A tyrosine on one of the target's helices is the most distinctive residue of this site, with several side chains of the starting binder gathered around its ring. The target is an SIS domain-containing protein from Fusobacteriaceae, possibly a single domain of it, and the binder is a 64-residue minibinder. Every statement about binding is a prediction drawn from a modelled interface, with structures and outcomes alike computed rather than measured.

Target sequence: MIDINYICKKHKLTILEKTILEFIVQNIQNKKKISIRNVALENFTSTSVIYKCMSKIGYSSYSNFIYFLKINNNSLISKDYSFEENESFKKAINLLKKNKDKLFMFTSTGIANNISSYMNERLALLGIRSISNSHIQLLENYFSKDIILITLSQSGETESVIDILKIATKNKIRSLSFIGKKDTTIENLSDISLISTNDIFFADVITIFEEILKRI

Starting binder: MPKDYDAMTREELELAYREASDELIIVLFEMAESEGRGENSPELQAEYREAAREFFEVRDALRR

Co-folded model of the target and the binder:
């Protein structure tokens, strides 16, 4: 559990800022609303004040702070079904477990960029080196043997992801792709594909990724 | 509640984008937690759809 008193002393937070943090922690524990707009409303303040508080305590965004609290509260969860019988899930665990010393590069667009950013922060907290989108030049030089590619595409047909996977394949860079549809170009180009065809694809990606991280 | 993005300054749109992005990610975390408890929440699914709609509207406004 986060030590609010320590954070408040370390960063010299105001009484309002302390109240906001206590409110957020209580709401996470009690499974109440934690949207930034609701937190601002209930504490008679603005979202700008909350963003300034997040920056003051070292977080780049409100959602990154919430994610950190949920991990430390053990509230991000495993599903009730077994992953052990899923061959692609087992391959994904093995890929990460055997390659913790490699650089993990994320490739995604749109909403998936937000998920990639979350995944990047999660790996960093585990001491695994990773970078987000926009560093595709690394795929074509002498560092390529030290790279593992992770991609996210709900359609399985995102052109920029396809282009990067073609480069990865040419340079024998191993890849893991989270895909929202079967029988796609990205599935064909990827070494390992984790496919979720339900309406909540991005929530499934979060869940599956956390289950992988529990096992590595 | 819809916002009039055409009346916003660039700075107001950028804040709206940060807010929309954070709201979307938080509802996704809540959905992931609900699934782990074996719960189906039509309310969270509706919140996700509204958060996604707002995110893309703000993003489109920033591109204009």
């Amino acid at each position: 559990m986060i030590d609010i008193n320590y954070i408040c002393k370390k960063h010299k937070l105001t009484i309002l800022e302390k109240t906001i943090l206590e409110f957020i922690v209580q709401n996470i524990q009690n499974k109440k609303k934690i949207s930034i707009r609701n937190v601002a409303l209930e504490n008679f303040t603005s979202t700008s004040v909350i963003y300034k508080c997040m920056s003051k305590i070292g977080y780049s965004s409100y959602s990154n702070f919430i994610y950190f609290l949920k991990i430390n509260n053990n509230s991000l969860i495993s599903k009730d079904y077994s992953f052990e019988e899923n061959e692609s899930f087992k391959k994904a665990i093995n890929l990460l477990k055997k390659n913790k010393d490699k650089l993990f590069m994320f490739t995604s667009t749109g909403i998936a960029n937000n998920i990639s950013s979350y995944m990047n922060e999660r790996l960093a907290l585990l001491g695994i080196r990773s970078i987000s989108n926009s560093h595709i030049q690394l795929l074509e030089n002498y560092f390529s043997k030290d790279i593992i590619l992770i991609t996210l595409s709900q359609s399985g047909e995102t052109e920029s992801v396809i282009d990067i996977l073609k480069i990865a394949t040419k340079n024998k860079i191993r890849s893991l792709s989270f895909i929202g549809k079967k029988d796609t170009t990205i599935e064909n180009l990827s070494d390992i594909s984790l496919i979720s065809t339900n309406d909540i694809f991005f929530a499934d990606v979060i869940t599956i990724f956390e289950e992988i991280l529990k096992r590595i | 509640m819809p916002k009039d993005y055409d009346a916003m300054t660039r700075e107001e749109l950028e804040l709206a984008y940060r807010e929309a992005s954070d709201e979307l990610i938080i509802v996704l975390f809540e959905m992931a937690e609900s699934e782990g408890r074996g719960e189906n929440s039509p309310e969270l699914q509706a919140e996700y759809r509204e958060a996604a709609r707002e995110f893309f509207e703000v993003r489109d406004a920033l591109r204009r």

The tyrosine is target Y51, which meets L15, R18, E19 and D22 on the binder's first helix. Further along that helix, I26 and F29 lie against a largely hydrophobic surface that includes target I34, Y62, I66 and Y67. Each candidate is compared with the template, the best design up to that point.

Candidate 1 changes D to N at position 22 and Y to D at position 48, and predicted binding is greatly reduced. In the template, binder D22 hydrogen-bonds to target Y51 and to the side chain and backbone of S63, while binder Y48 makes no consistent contact. The candidate cannot be placed reliably on the target. An amide may be a poor substitute for the carboxylate among these hydrogen bonds, but the edit at 48 could also be responsible.

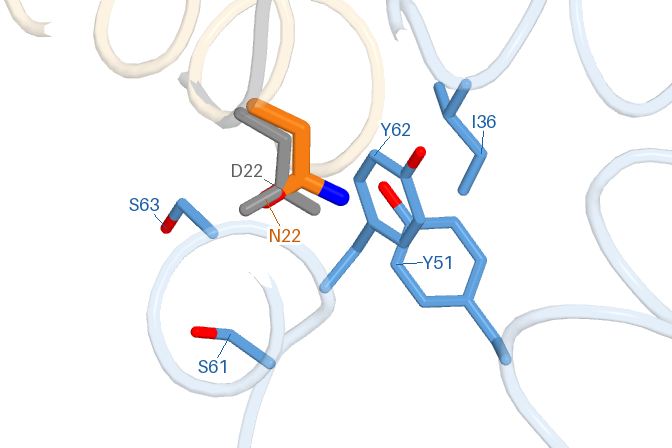
D to N at position 22, laid onto the template's pose near target Y51, Y62 and S63, with the old side chain gray, the new one orange and target residues blue. These views use one predicted model apiece and draw its polar contacts as dashes; the text counts only contacts that most of the models share.

Candidate 2 combines E to D at position 23 with I to M at position 25, and the modelled interface improves. On the first helix, E23 rests against target S35 and R37 and hydrogen-bonds to the backbone there, whereas the shorter D23 forms a salt bridge with R37. Binder I25 touches target S63, while the longer, flexible M25 reaches N114, I115 and Y118. Either change could account for the gain, and both enter the template.

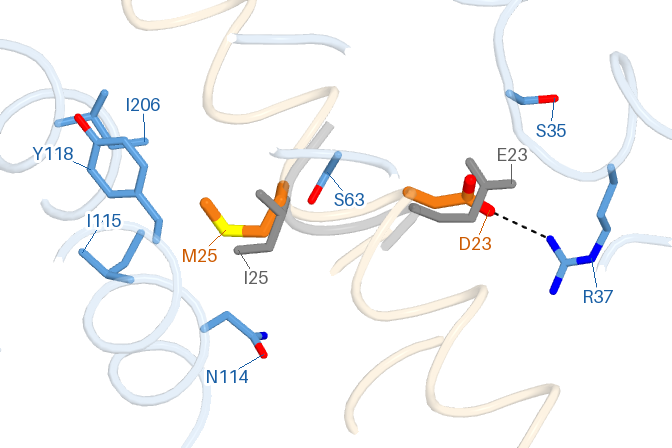
E to D at position 23 and I to M at position 25, with target R37, N114, I115 and Y118.

In candidate 3, R to I at position 18 and E to R at position 19 are predicted to destabilize the complex severely. Both original residues contact target Y51, and binder E19 also hydrogen-bonds to target T47 and pairs with target R37. No dependable pose emerges. Reversing the charge beside an arginine is a plausible cause, although its effect cannot be separated from that of the edit at 18.

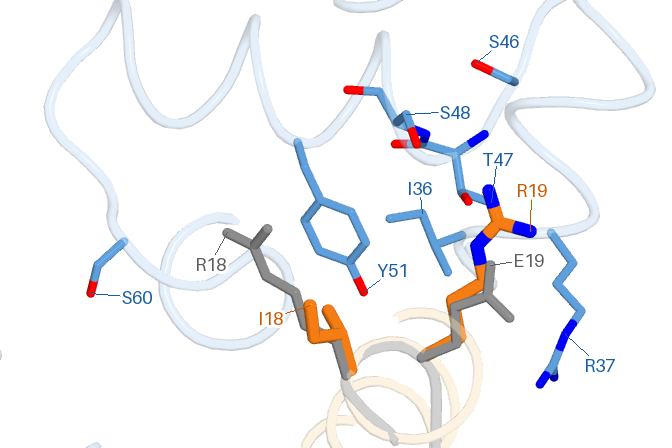
R to I at position 18 and E to R at position 19, laid onto the template's pose near target R37, T47 and Y51.

Candidate 4 carries F to R at position 55, and predicted affinity is lower. From the second helix, F55 covers target G110 and I111. The arginine instead forms a salt bridge with target E121, close to the like charge of R122. The binder shifts, and its L24 loses contact with target I111. The new ion pair apparently does not make up for the lost hydrophobic packing.

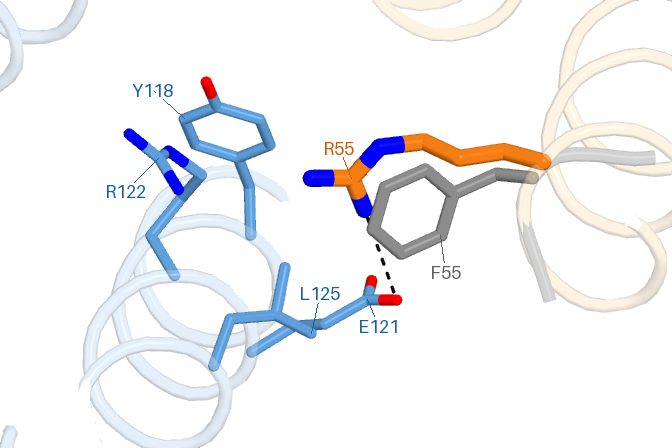
F to R at position 55, with the template laid onto the new pose near target E121 and R122.

With D to N at position 23 and F to Y at position 29, candidate 5 has reduced predicted binding. Neutral N23 gives up the salt bridge to target R37 and finds no lasting replacement. Binder Y29 keeps the phenylalanine's contacts with target S63, Y67, Y118 and I206 and adds a hydrogen bond to N64. The lost charge is the more evident explanation, though neither edit is tested alone.

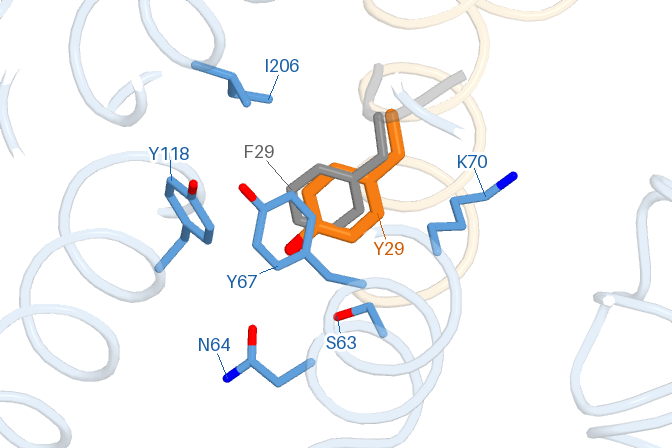
F to Y at position 29, with target S63, N64, Y67, Y118 and I206.

Candidate 6 changes L to I at position 15, and the modelled interface deteriorates sharply. Binder L15 lies against target Y51, and with isoleucine the model settles on no reliable arrangement. Branching nearer the backbone may fit the ring or the helix less well, but the contacts do not explain so large an effect.

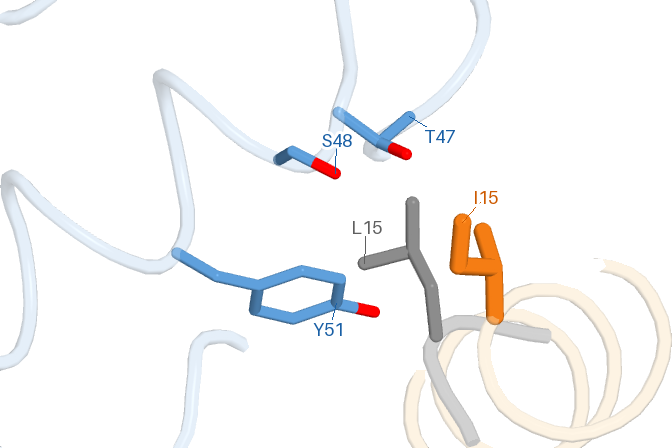
L to I at position 15, with target T47, S48 and Y51.

The edit in candidate 7, I to V at position 26, is predicted to be helpful. Valine retains the isoleucine's contacts with target Y62, S63 and I66 and also meets I34. Binder E33 gains packing against target K70 and S75, although binder E19 loses its salt bridge to target R37. The smaller side chain may let the helix seat more comfortably. V26 joins the template.

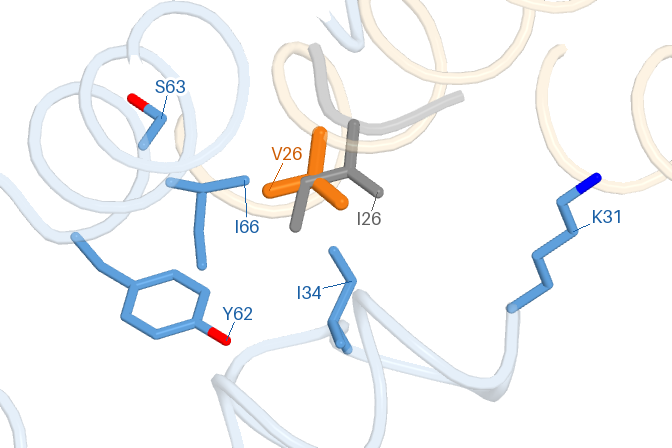
I to V at position 26, with target I34, Y62, S63 and I66.

Candidate 8 introduces Q to R at position 45, and predicted affinity is higher. The glutamine, on the second helix, has no persistent partner, whereas the arginine forms a salt bridge with D199 in a target loop. Its length and charge appear to add an interaction without displacing another. R45 is carried forward.

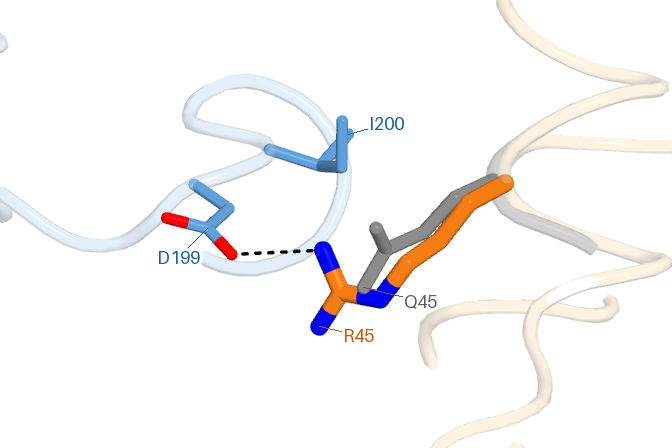
Q to R at position 45, with target D199 and I200.

In candidate 9, D to V at position 23 is predicted to be harmful. The aspartate touches target S35, hydrogen-bonds to the backbone of I36 and pairs with R37, while valine only grazes I36 and R37. Together with the earlier asparagine, this suggests that the position benefits from a carboxylate facing the target's arginine.

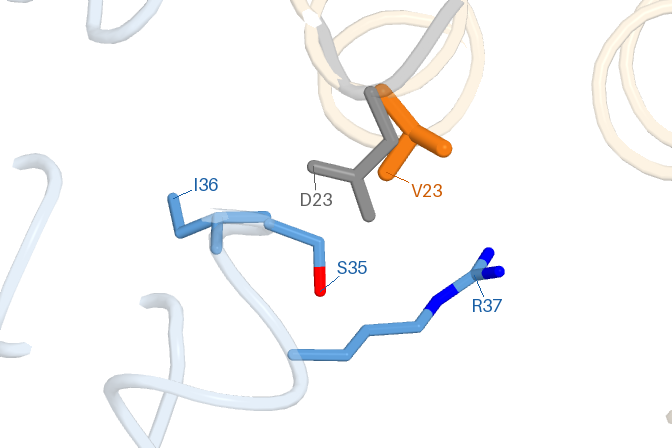
D to V at position 23, with target S35, I36 and R37.

Candidate 10 pairs A to L at position 32 with E to W at position 54, and the modelled interface deteriorates. Near the end of the first helix, L32 adds target L76 to the alanine's contact with I206. On the second helix, W54 lies against target R37 but cannot form the salt bridge that E54 makes. That loss may outweigh the added packing, though the leucine's own effect is unknown.

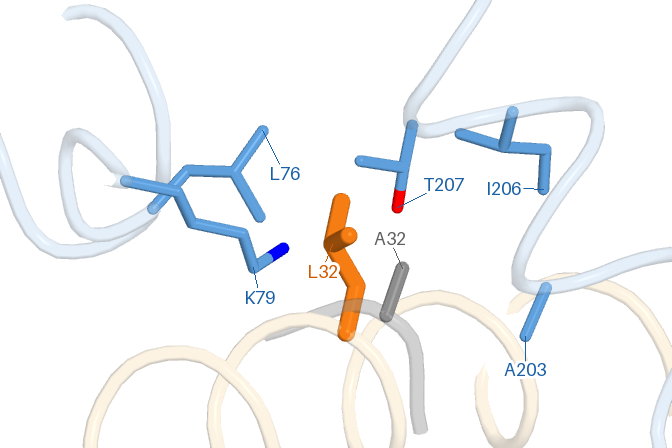
A to L at position 32, with target L76, A203 and I206.

Candidate 11 makes four edits: S to D at position 21, E to N at position 33, R to Q at position 37 and F to E at position 55. Predicted binding is much reduced, and the pose is uncertain. The edits remove binder E33's salt bridge to target K70 and put a charge where F55 covers target G110, I111 and N114. Binder S21 has only a glancing contact with target N114, and binder R37 sits near the like charge of target K31. The changes at 33 and 55 look the most disruptive, but none is isolated.

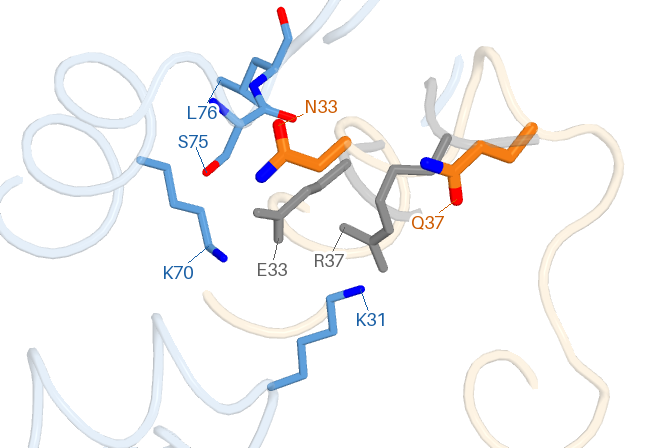
E to N at position 33 and R to Q at position 37, laid onto the template's pose near target K31, K70, S75 and L76.

For candidate 12, with G to Y at position 36, predicted affinity is lower. The glycine, at the end of the first helix, only brushes target I77. Tyrosine packs against target S78, T207 and E211 and hydrogen-bonds to E211 and the T207 backbone. These added contacts do not explain the result, and one possibility is that the helix end needs glycine's conformational freedom.

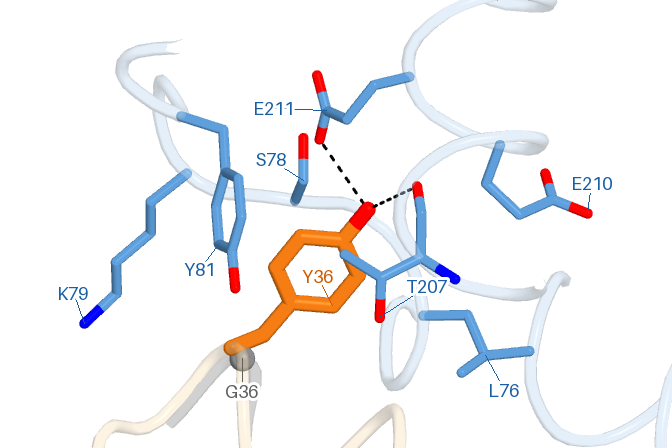
G to Y at position 36, with target S78, T207 and E211.

Candidate 13 changes E to K at position 33, which is predicted to destabilize the complex strongly. The glutamate forms a salt bridge with target K70, hydrogen-bonds to S75 and rests on L76. The lysine makes only faint contact with target N74 and L76. Replacing an attraction to K70 with a like charge probably accounts for much of the loss.

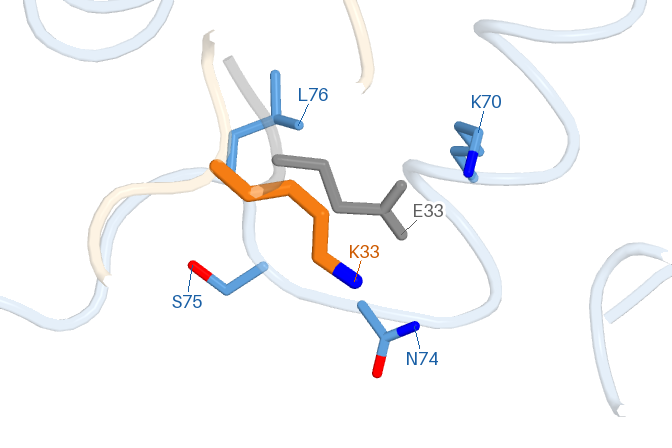
E to K at position 33, with target K70, N74, S75 and L76.

Candidate 14 combines E to L at position 19, A to S at position 20, E to D at position 33 and F to V at position 55. The modelled interface deteriorates markedly. Binder L19 contacts target Y51 but loses the glutamate's hydrogen bond to T47, and binder S20 loses a marginal contact with target R37. D33 keeps the negative charge yet seems too short to pair with target K70. V55 retains only target I111 from the phenylalanine's patch, and binder L15 also loses its packing on target Y51. Several of these losses may contribute.

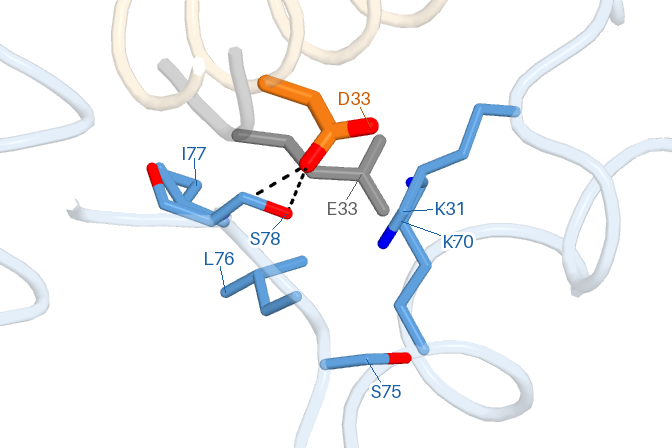
E to D at position 33, with target K31, K70, S75 and L76.

Candidate 15 carries K to R at position 3, A to V at position 32, A to R at position 46 and F to W at position 55, and predicted binding is improved. Binder V32 extends the alanine's contact with target I206 to L76 and A203, and W55 keeps an aromatic ring over target G110 and I111. Position 46 has no stable contact before or after, while R3, in a binder loop, comes near the like charge of target R37. Hydrophobic packing is the likeliest source of the gain, but no single edit can be credited. All four are kept.

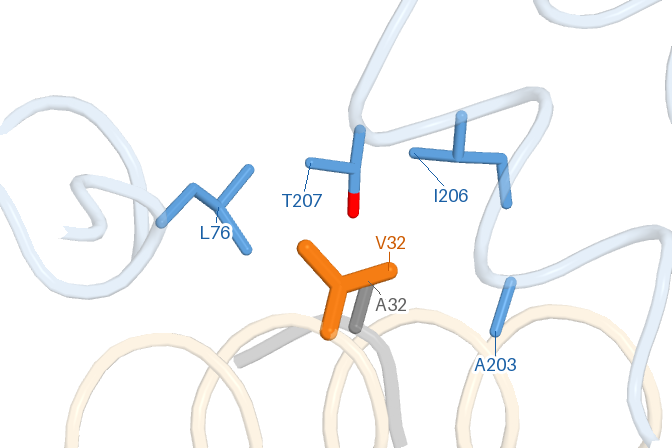
A to V at position 32, with target L76, A203 and I206.

Candidate 15 is the best design overall, with a confidently modelled interface and much higher predicted affinity than the start. It differs from the starting binder in R3, D23, M25, V26, V32, R45, R46 and W55.

Final binder: MPRDYDAMTREELELAYREASDDLMVVLFEMVESEGRGENSPELRREYREAAREWFEVRDALRR

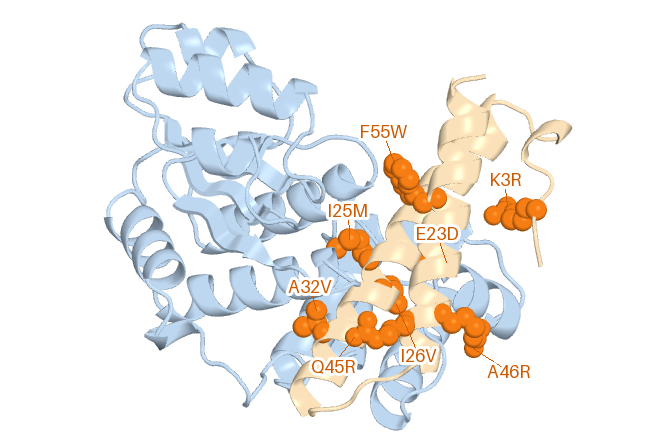
The whole final complex, with the target pale blue, the binder pale orange and side chains that differ from the start shown as orange spheres.

The predictions favor a binder whose first helix carries most of the interface. Around target Y51 they favor leucine at binder position 15 and retention of R18, E19 and D22, although those three are changed only alongside other edits. The target's basic residues are best met by acids of suitable length: aspartate at 23 and glutamate at 54 for R37, and glutamate at 33 for K70. Arginine at 45 supplies the opposite charge for target D199.

The hydrophobic contacts favor a close fit, with valine at 26 against target Y62 and I66. The best design also has methionine at 25 toward target I115 and Y118, phenylalanine at 29 against Y67, valine at 32 near L76 and I206, and an aromatic ring at 55 over I111. The predictions argue against removing or reversing the paired acidic charges, placing a charge at 55, or substituting isoleucine at 15 or tyrosine at 36, even where an edit adds new contacts.